# Shaping a minibinder for a nuclear transport factor 2 family protein

The target, a nuclear transport factor 2 family protein from Pseudomonadota: MQADRIADYLAICDTKARYCRCLDTKDWDGFANVFTEDLRLDTTPAGGVVTEGREATLQMVRGSLDNAQTAHQVHTPEIHFDGDSADVIWAMQDRVVWDAERAAQIGMRGLTGYGHYHEHYVKCADGQWRIARQKLTRLLVDIDPVAAA

The starting binder, 80 residues long: GPGDEFEHYLQKAAKEWKKLKASANRLQSYRKRYDKIKKHGGDPEIAAVLKALIAREEKPVRKYSKRVAAYNRELAKLVI

Predicted structure:
Amino acid sequence: MQADRIADYLAICDTKARYCRCLDTKDWDGFANVFTEDLRLDTTPAGGVVTEGREATLQMVRGSLDNAQTAHQVHTPEIHFDGDSADVIWAMQDRVVWDAERAAQIGMRGLTGYGHYHEHYVKCADGQWRIARQKLTRLLVDIDPVAAA
Amino acid sequence: GPGDEFEHYLQKAAKEWKKLKASANRLQSYRKRYDKIKKHGGDPEIAAVLKALIAREEKPVRKYSKRVAAYNRELAKLVI
């Protein structure tokens, strides 16, 4: 790895570490700061849609996770640099446990998931590497049910 | 607006979950009553009615359980 790319590698890892910590501690201001304003969130591999914009994405995330305890973990990334941008793949796992009210509403207590984040990073004018696109693909999802009777 | 997709599947899951709870509770009640008659004695005509109700309720329970599971998997896909 070239010496100038070592610093960029570490900066991308720092951005993703802040992504996980801010999400799991519900530091929504810190979480917003890891993304570009024109963030594109792609849930089409799951049958969903593309969400355009950082603010729309945060609203979606908060709607699903504000009333959950979460733990997100990522592992050594694969990084392909192209100038001031990078395509990055993170192996990941997450644990989500919704509060009792939400769990009782839908019959799902939580989930444990394993998969990959597929992300596009850009080096912004302020020198920070930010996530401009994110797609999550799931390999395994273990859903914790609530007993019906 | 933003978050509509998650809310959409949340509402669908909640609807089917309510149906599943109702059907599962009825099925459990019929089974308890049937088992009590078989163990301790009782009116055989009541036991026959309970056996028929058990058979009729098993299909809705399977149907709603499958639907709840499917909607919960859709919700899980939207978690990032």

The binder has two helices and a short tail. Its tail residues Val79 and Ile80 sit against a hydrophobic site formed by target Leu41, Val61, Leu65, Trp98 and Leu111. Helix 1 runs past target Ser64, along the stretch from Arg102 to Gly107, and out to the target's C-terminal loop. Helix 2 meets target Met108, Ile143 and Ala46.

All structures and binding changes here are computed predictions, with no laboratory measurement behind them. Each candidate is built on the running best, initially the starting binder.

## The end of helix 2

We begin with L75M, at a binder leucine that rests on target Met108. The predicted affinity of this variant, set against the running best, comes out ahead, and the mutation is kept. Met75 retains that contact and adds target Ile106, while binder Phe6 picks up target Trp98. A flexible, unbranched side chain probably spans this hydrophobic patch more easily.

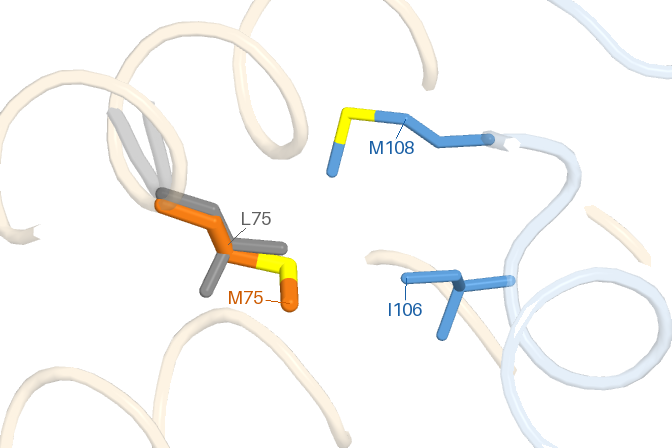
L75M beside target Ile106 and Met108, with the old side chain in gray, the new one in orange and target residues in blue. Only one of the repeated predictions is pictured each time, with dashes for its possible hydrogen bonds; the text counts only contacts that most of the models share.

K77R changes a binder lysine lying against target Ala46. The model says it strengthens the interface, so it is carried forward. Arg77 lies against target Pro45 and hydrogen-bonds to the backbone of Thr43, though binder Ala13 loosens its contact with target Ile106. Since the charge is unchanged, the gain may come from arginine's reach and hydrogen-bonding geometry.

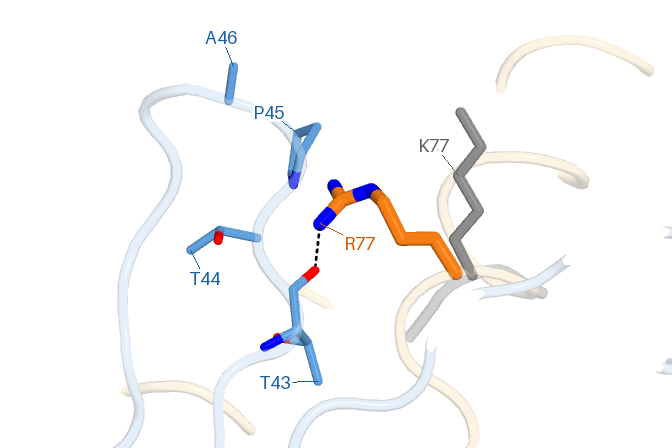
K77R beside target Thr43, Thr44, Pro45 and Ala46.

A76R replaces a binder alanine that only grazes target Leu111, Arg138, Val141 and Ile143. In the prediction, this variant looks like a far worse binder than the running best, and it is dropped. It has no reliable placement on the target, so its contacts are unknown. Arginine plausibly crowds this spot and brings positive charge close to target Arg138.

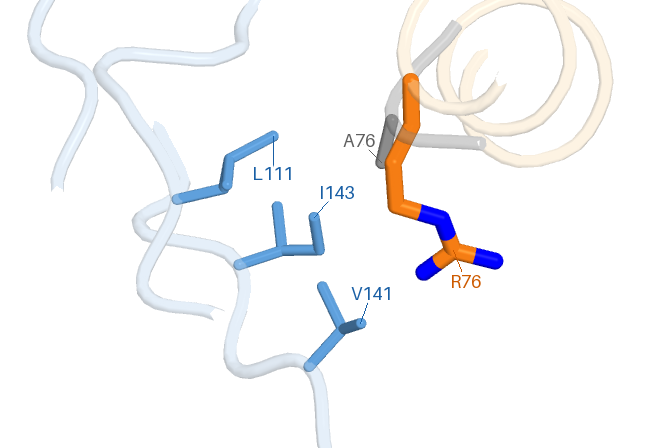
A76R with target Leu111, Val141 and Ile143.

The next candidate combines G3A, R73K, M75F and R77Q. Binder Gly3 and Arg73 brush target Met60 and Ile143 respectively, while Met75 and Arg77 make the contacts just described. Under these mutations, predicted binding is far worse, with no dependable complex, and none is kept. Replacing two helpful residues is a likely cause, but the effects cannot be separated.

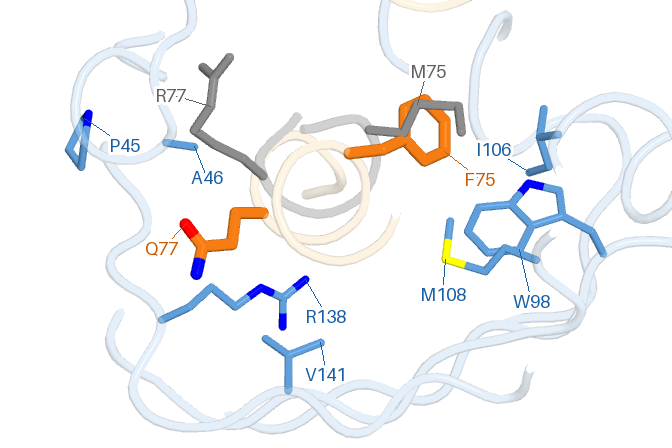
R77Q and M75F among target residues including Pro45, Ala46, Ile106 and Met108.

## Along helix 1 and across to helix 2

Q28A shortens a binder glutamine that touches target Ala149. Its computed affinity comes out about even with the running best, which stays as it is. Ala28 makes no consistent target contact, suggesting that this edge of the interface contributes little.

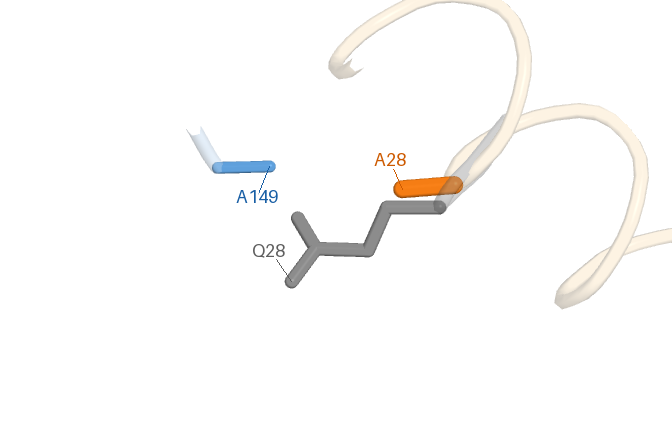
Q28A near target Ala149.

L10A trims a binder leucine lying against target Arg102 and Ile106. The model says the interface stays about as strong, and the mutation is not adopted. Ala10 still meets target Ile106, and binder Glu7 gains a salt bridge to target Arg102. Binder Trp17 shifts its hydrogen bond from the backbone of target Ala104 to that of Ala147 and loses its packing against Ile106 and Gly107, while binder Asn72 bonds to the Gly107 backbone. These gains and losses may cancel.

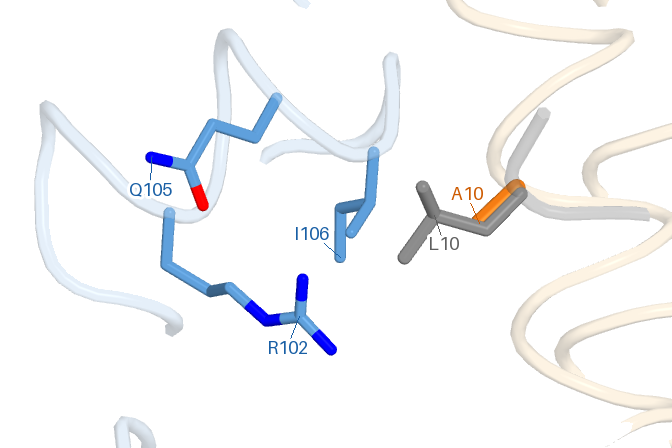
L10A with target Arg102, Gln105 and Ile106.

F6T replaces the binder ring that sits against target Ser64. The modelled variant looks like a much poorer binder and is discarded. Its position on the target is uncertain, but a small, polar threonine probably cannot cover the surface that phenylalanine does, and it is also less suited to a helix.

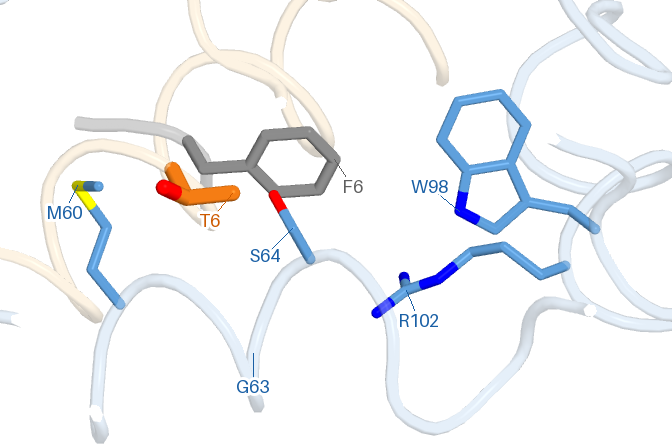
F6T among target Met60, Gly63, Ser64, Trp98 and Arg102.

P2G, L20D, K21R and Q28S come together. Binder Pro2 contacts target Thr51 and Ala56, binder Leu20 and Lys21 meet target Ala148, and binder Gln28 meets target Ala149. Under this set, binding is expected to be far worse, so the running best stands. No trustworthy arrangement emerges. Aspartate at a nonpolar contact and a floppier N-terminus are both possible causes.

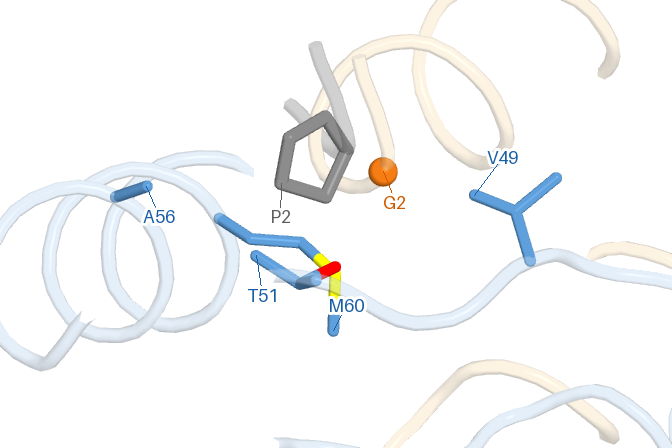
P2G with target Val49, Thr51, Ala56 and Met60.

Another candidate carries P2R, N25D, V68E and L78Y. Besides Pro2, it alters binder Leu78, which leans on target Thr43, and two light contacts: binder Asn25 with target Ala148 and Ala149, and binder Val68 with target Ile106. Its predicted affinity comes out far behind, and it is set aside. The model cannot place it with confidence. New charges beside nonpolar surfaces may be costly, though no single mutation can be blamed.

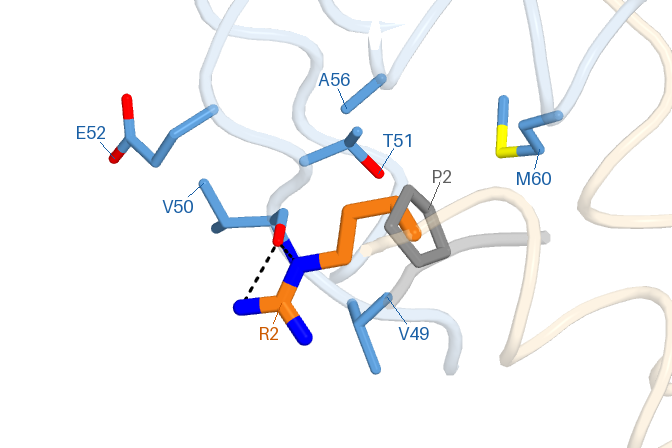
P2R near target residues including Thr51, Glu52 and Ala56.

## Around target Ile106 and Met108

A13K lengthens a binder alanine that just reaches target Ile106. The model says it greatly weakens the interface, and alanine stays. There is no reliable complex to inspect, but a long, charged side chain probably fits badly against this hydrophobic residue. A light contact need not mean spare room.

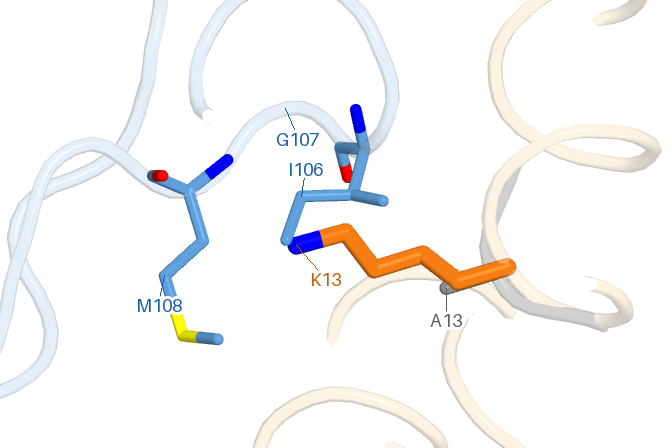
A13K, laid onto the earlier design's pose, beside target Ile106, Gly107 and Met108.

A76P returns to the binder alanine that skims target Leu111, Arg138, Val141 and Ile143. This variant looks like a far weaker binder in the model, which finds no convincing fit, and it is dropped. Proline lacks the backbone NH used in helical hydrogen bonds, so it may distort helix 2 just before the tail.

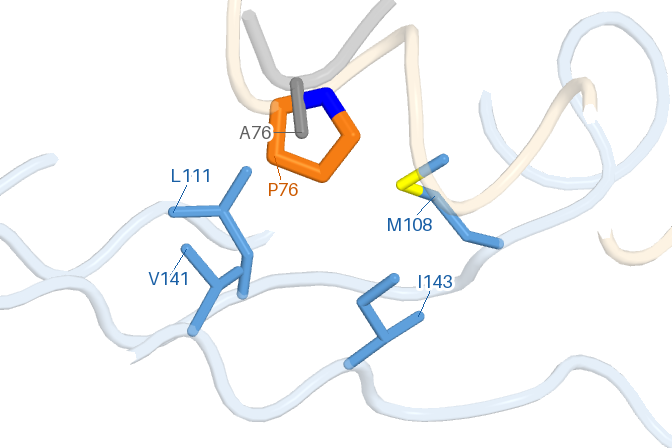
A76P with target Met108, Leu111, Val141 and Ile143.

N72H changes a binder asparagine that contacts target Met108. Under N72H, predicted binding is better, giving a new running best. Binder His72 hydrogen-bonds to the backbone of target Ile106 and lies against Gly107, Met108 and Ile143. The backbone of binder Ala76 also gains a hydrogen bond to target Arg138. Histidine seems to suit a surface that mixes exposed backbone with hydrophobic side chains, because its ring can both bond and pack.

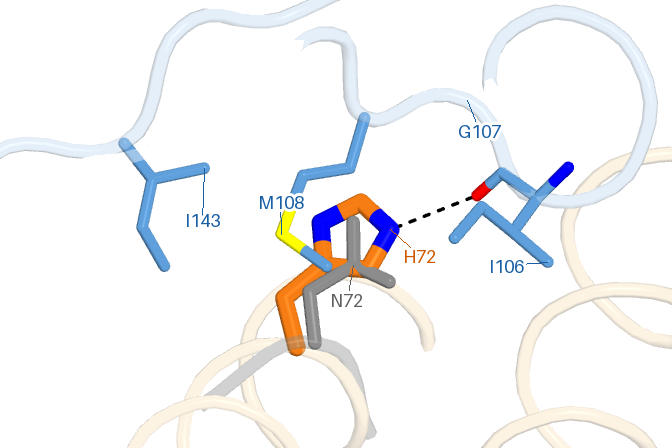
N72H among target Ile106, Gly107, Met108 and Ile143.

L10A is now tested alongside binder His72, with Leu10 still resting on target Arg102 and Ile106. Its computed affinity comes out roughly level, and the running best is unchanged. Ala10 only brushes those residues, while binder Glu7 again forms a salt bridge with target Arg102, perhaps offsetting the lost packing.

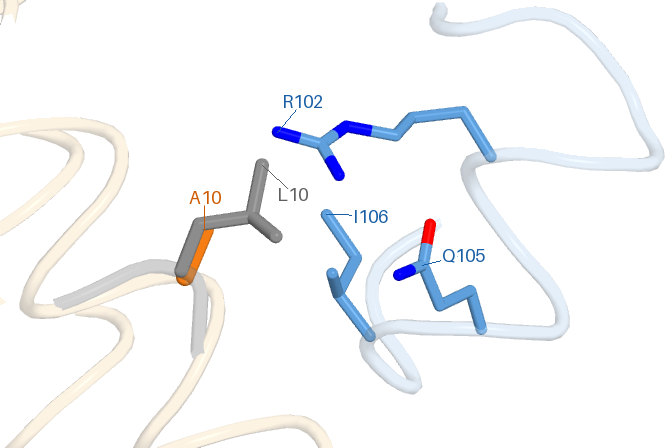
L10A beside target Arg102, Gln105 and Ile106.

## The target's C-terminal loop and other contacts

P2L, W17M, N25E and V79Y are made together. Binder Pro2 touches target Thr51, and binder Asn25 grazes target Ala148 and Ala149. Binder Trp17 bonds to the backbone of target Ala104 and covers Ile106, Gly107 and Val146 through Ala148. Binder Val79 nestles against target Leu65 and Trp98, its backbone bonding to Arg138. The model says the set severely weakens the interface, and it is rejected. With no settled binding geometry, we can only suspect causes, such as tyrosine overfilling the valine's site or the loss of the ring at position 17.

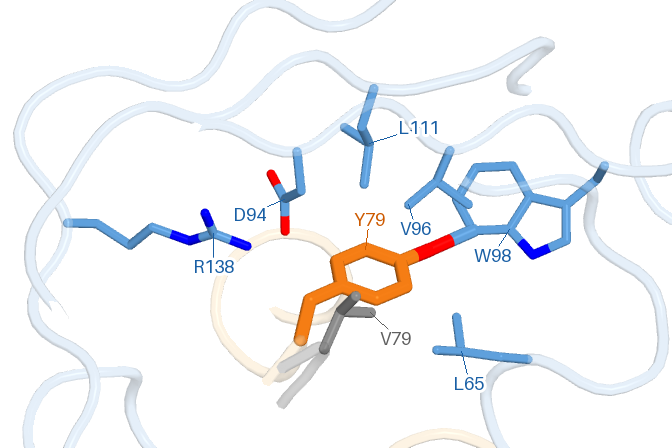
V79Y among target residues including Leu65, Trp98, Leu111 and Arg138.

N25G removes the binder side chain that lightly meets target Ala148 and Ala149. As modelled, the variant looks like neither a better nor a worse binder, and it is not kept. Gly25 retains a faint contact with target Ala149, so the asparagine apparently adds little.

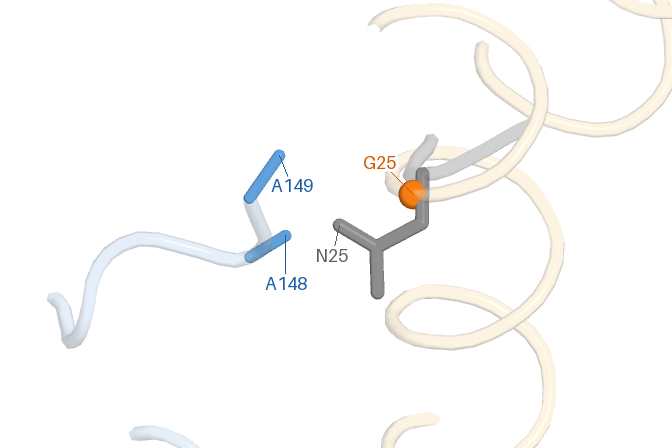
N25G beside target Ala148 and Ala149.

Now take L10A, W17F, A52V and R73K. Binder Leu10 and Trp17 make the contacts described above, Ala52 has no consistent target partner, and Arg73 grazes target Ile143. Under these mutations, predicted binding is better, and all are kept. Phe17 covers target Gly107, Val146 and Ala148 but cannot make tryptophan's hydrogen bond. Binder Ala10 and Lys73 touch the target only lightly, Val52 makes no lasting contact, and the salt bridge from binder Glu7 to target Arg102 returns. These contacts do not clearly explain the gain. L10A alone is about neutral, and the other mutations are never tested singly, so the credit belongs to the set.

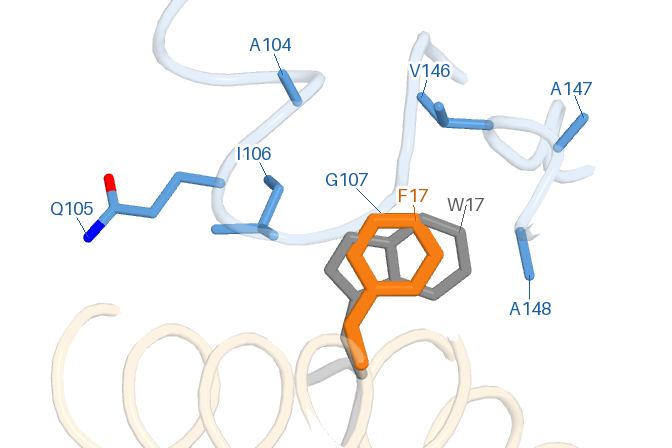
W17F with target Ala104 through Gly107 and Val146 through Ala148.

## The whole interface

The overall best design carries L10A, W17F, A52V, N72H, R73K, L75M and K77R. It is predicted to bind far better than the starting binder, with a confidently modelled interface.

Its sequence: GPGDEFEHYAQKAAKEFKKLKASANRLQSYRKRYDKIKKHGGDPEIAAVLKVLIAREEKPVRKYSKRVAAYHKEMARLVI

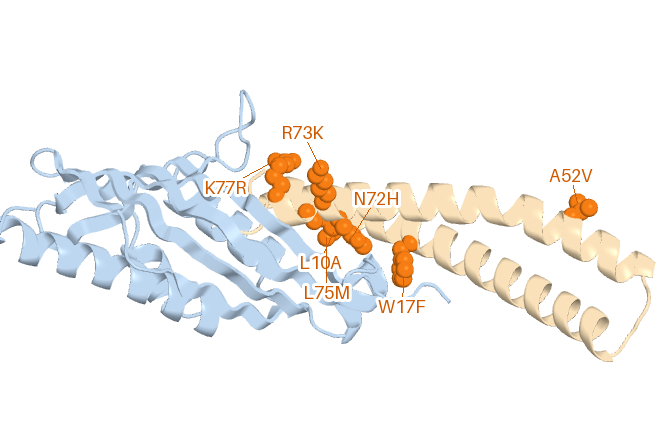
The whole final complex, with the target in pale blue, the binder in pale orange and side chains that differ from the start as orange spheres.

The predictions favor a hydrophobic binder tail, with Val79 against target Leu65 and Trp98, Ile80 against target Leu41 and Val61, and backbone hydrogen bonds to target Arg138 and His72. On binder helix 2, they favor histidine at 72 and methionine at 75, both engaging target Ile106 and Met108. Arginine at 77 also helps when introduced, although its contacts are not evident in the final model.

On binder helix 1, the favored pattern is phenylalanine at 6, an aromatic ring at 17, and Glu7, which pairs with target Arg102 when position 10 is alanine. Positions 10, 25 and 28 tolerate smaller residues.

The predictions argue against long, charged side chains at binder Ala13 and Ala76, proline at 76 and threonine at 6. Changes to binder Pro2, Leu20, Val68, Leu78 and Val79 also call for caution, but that evidence comes only from combined mutations.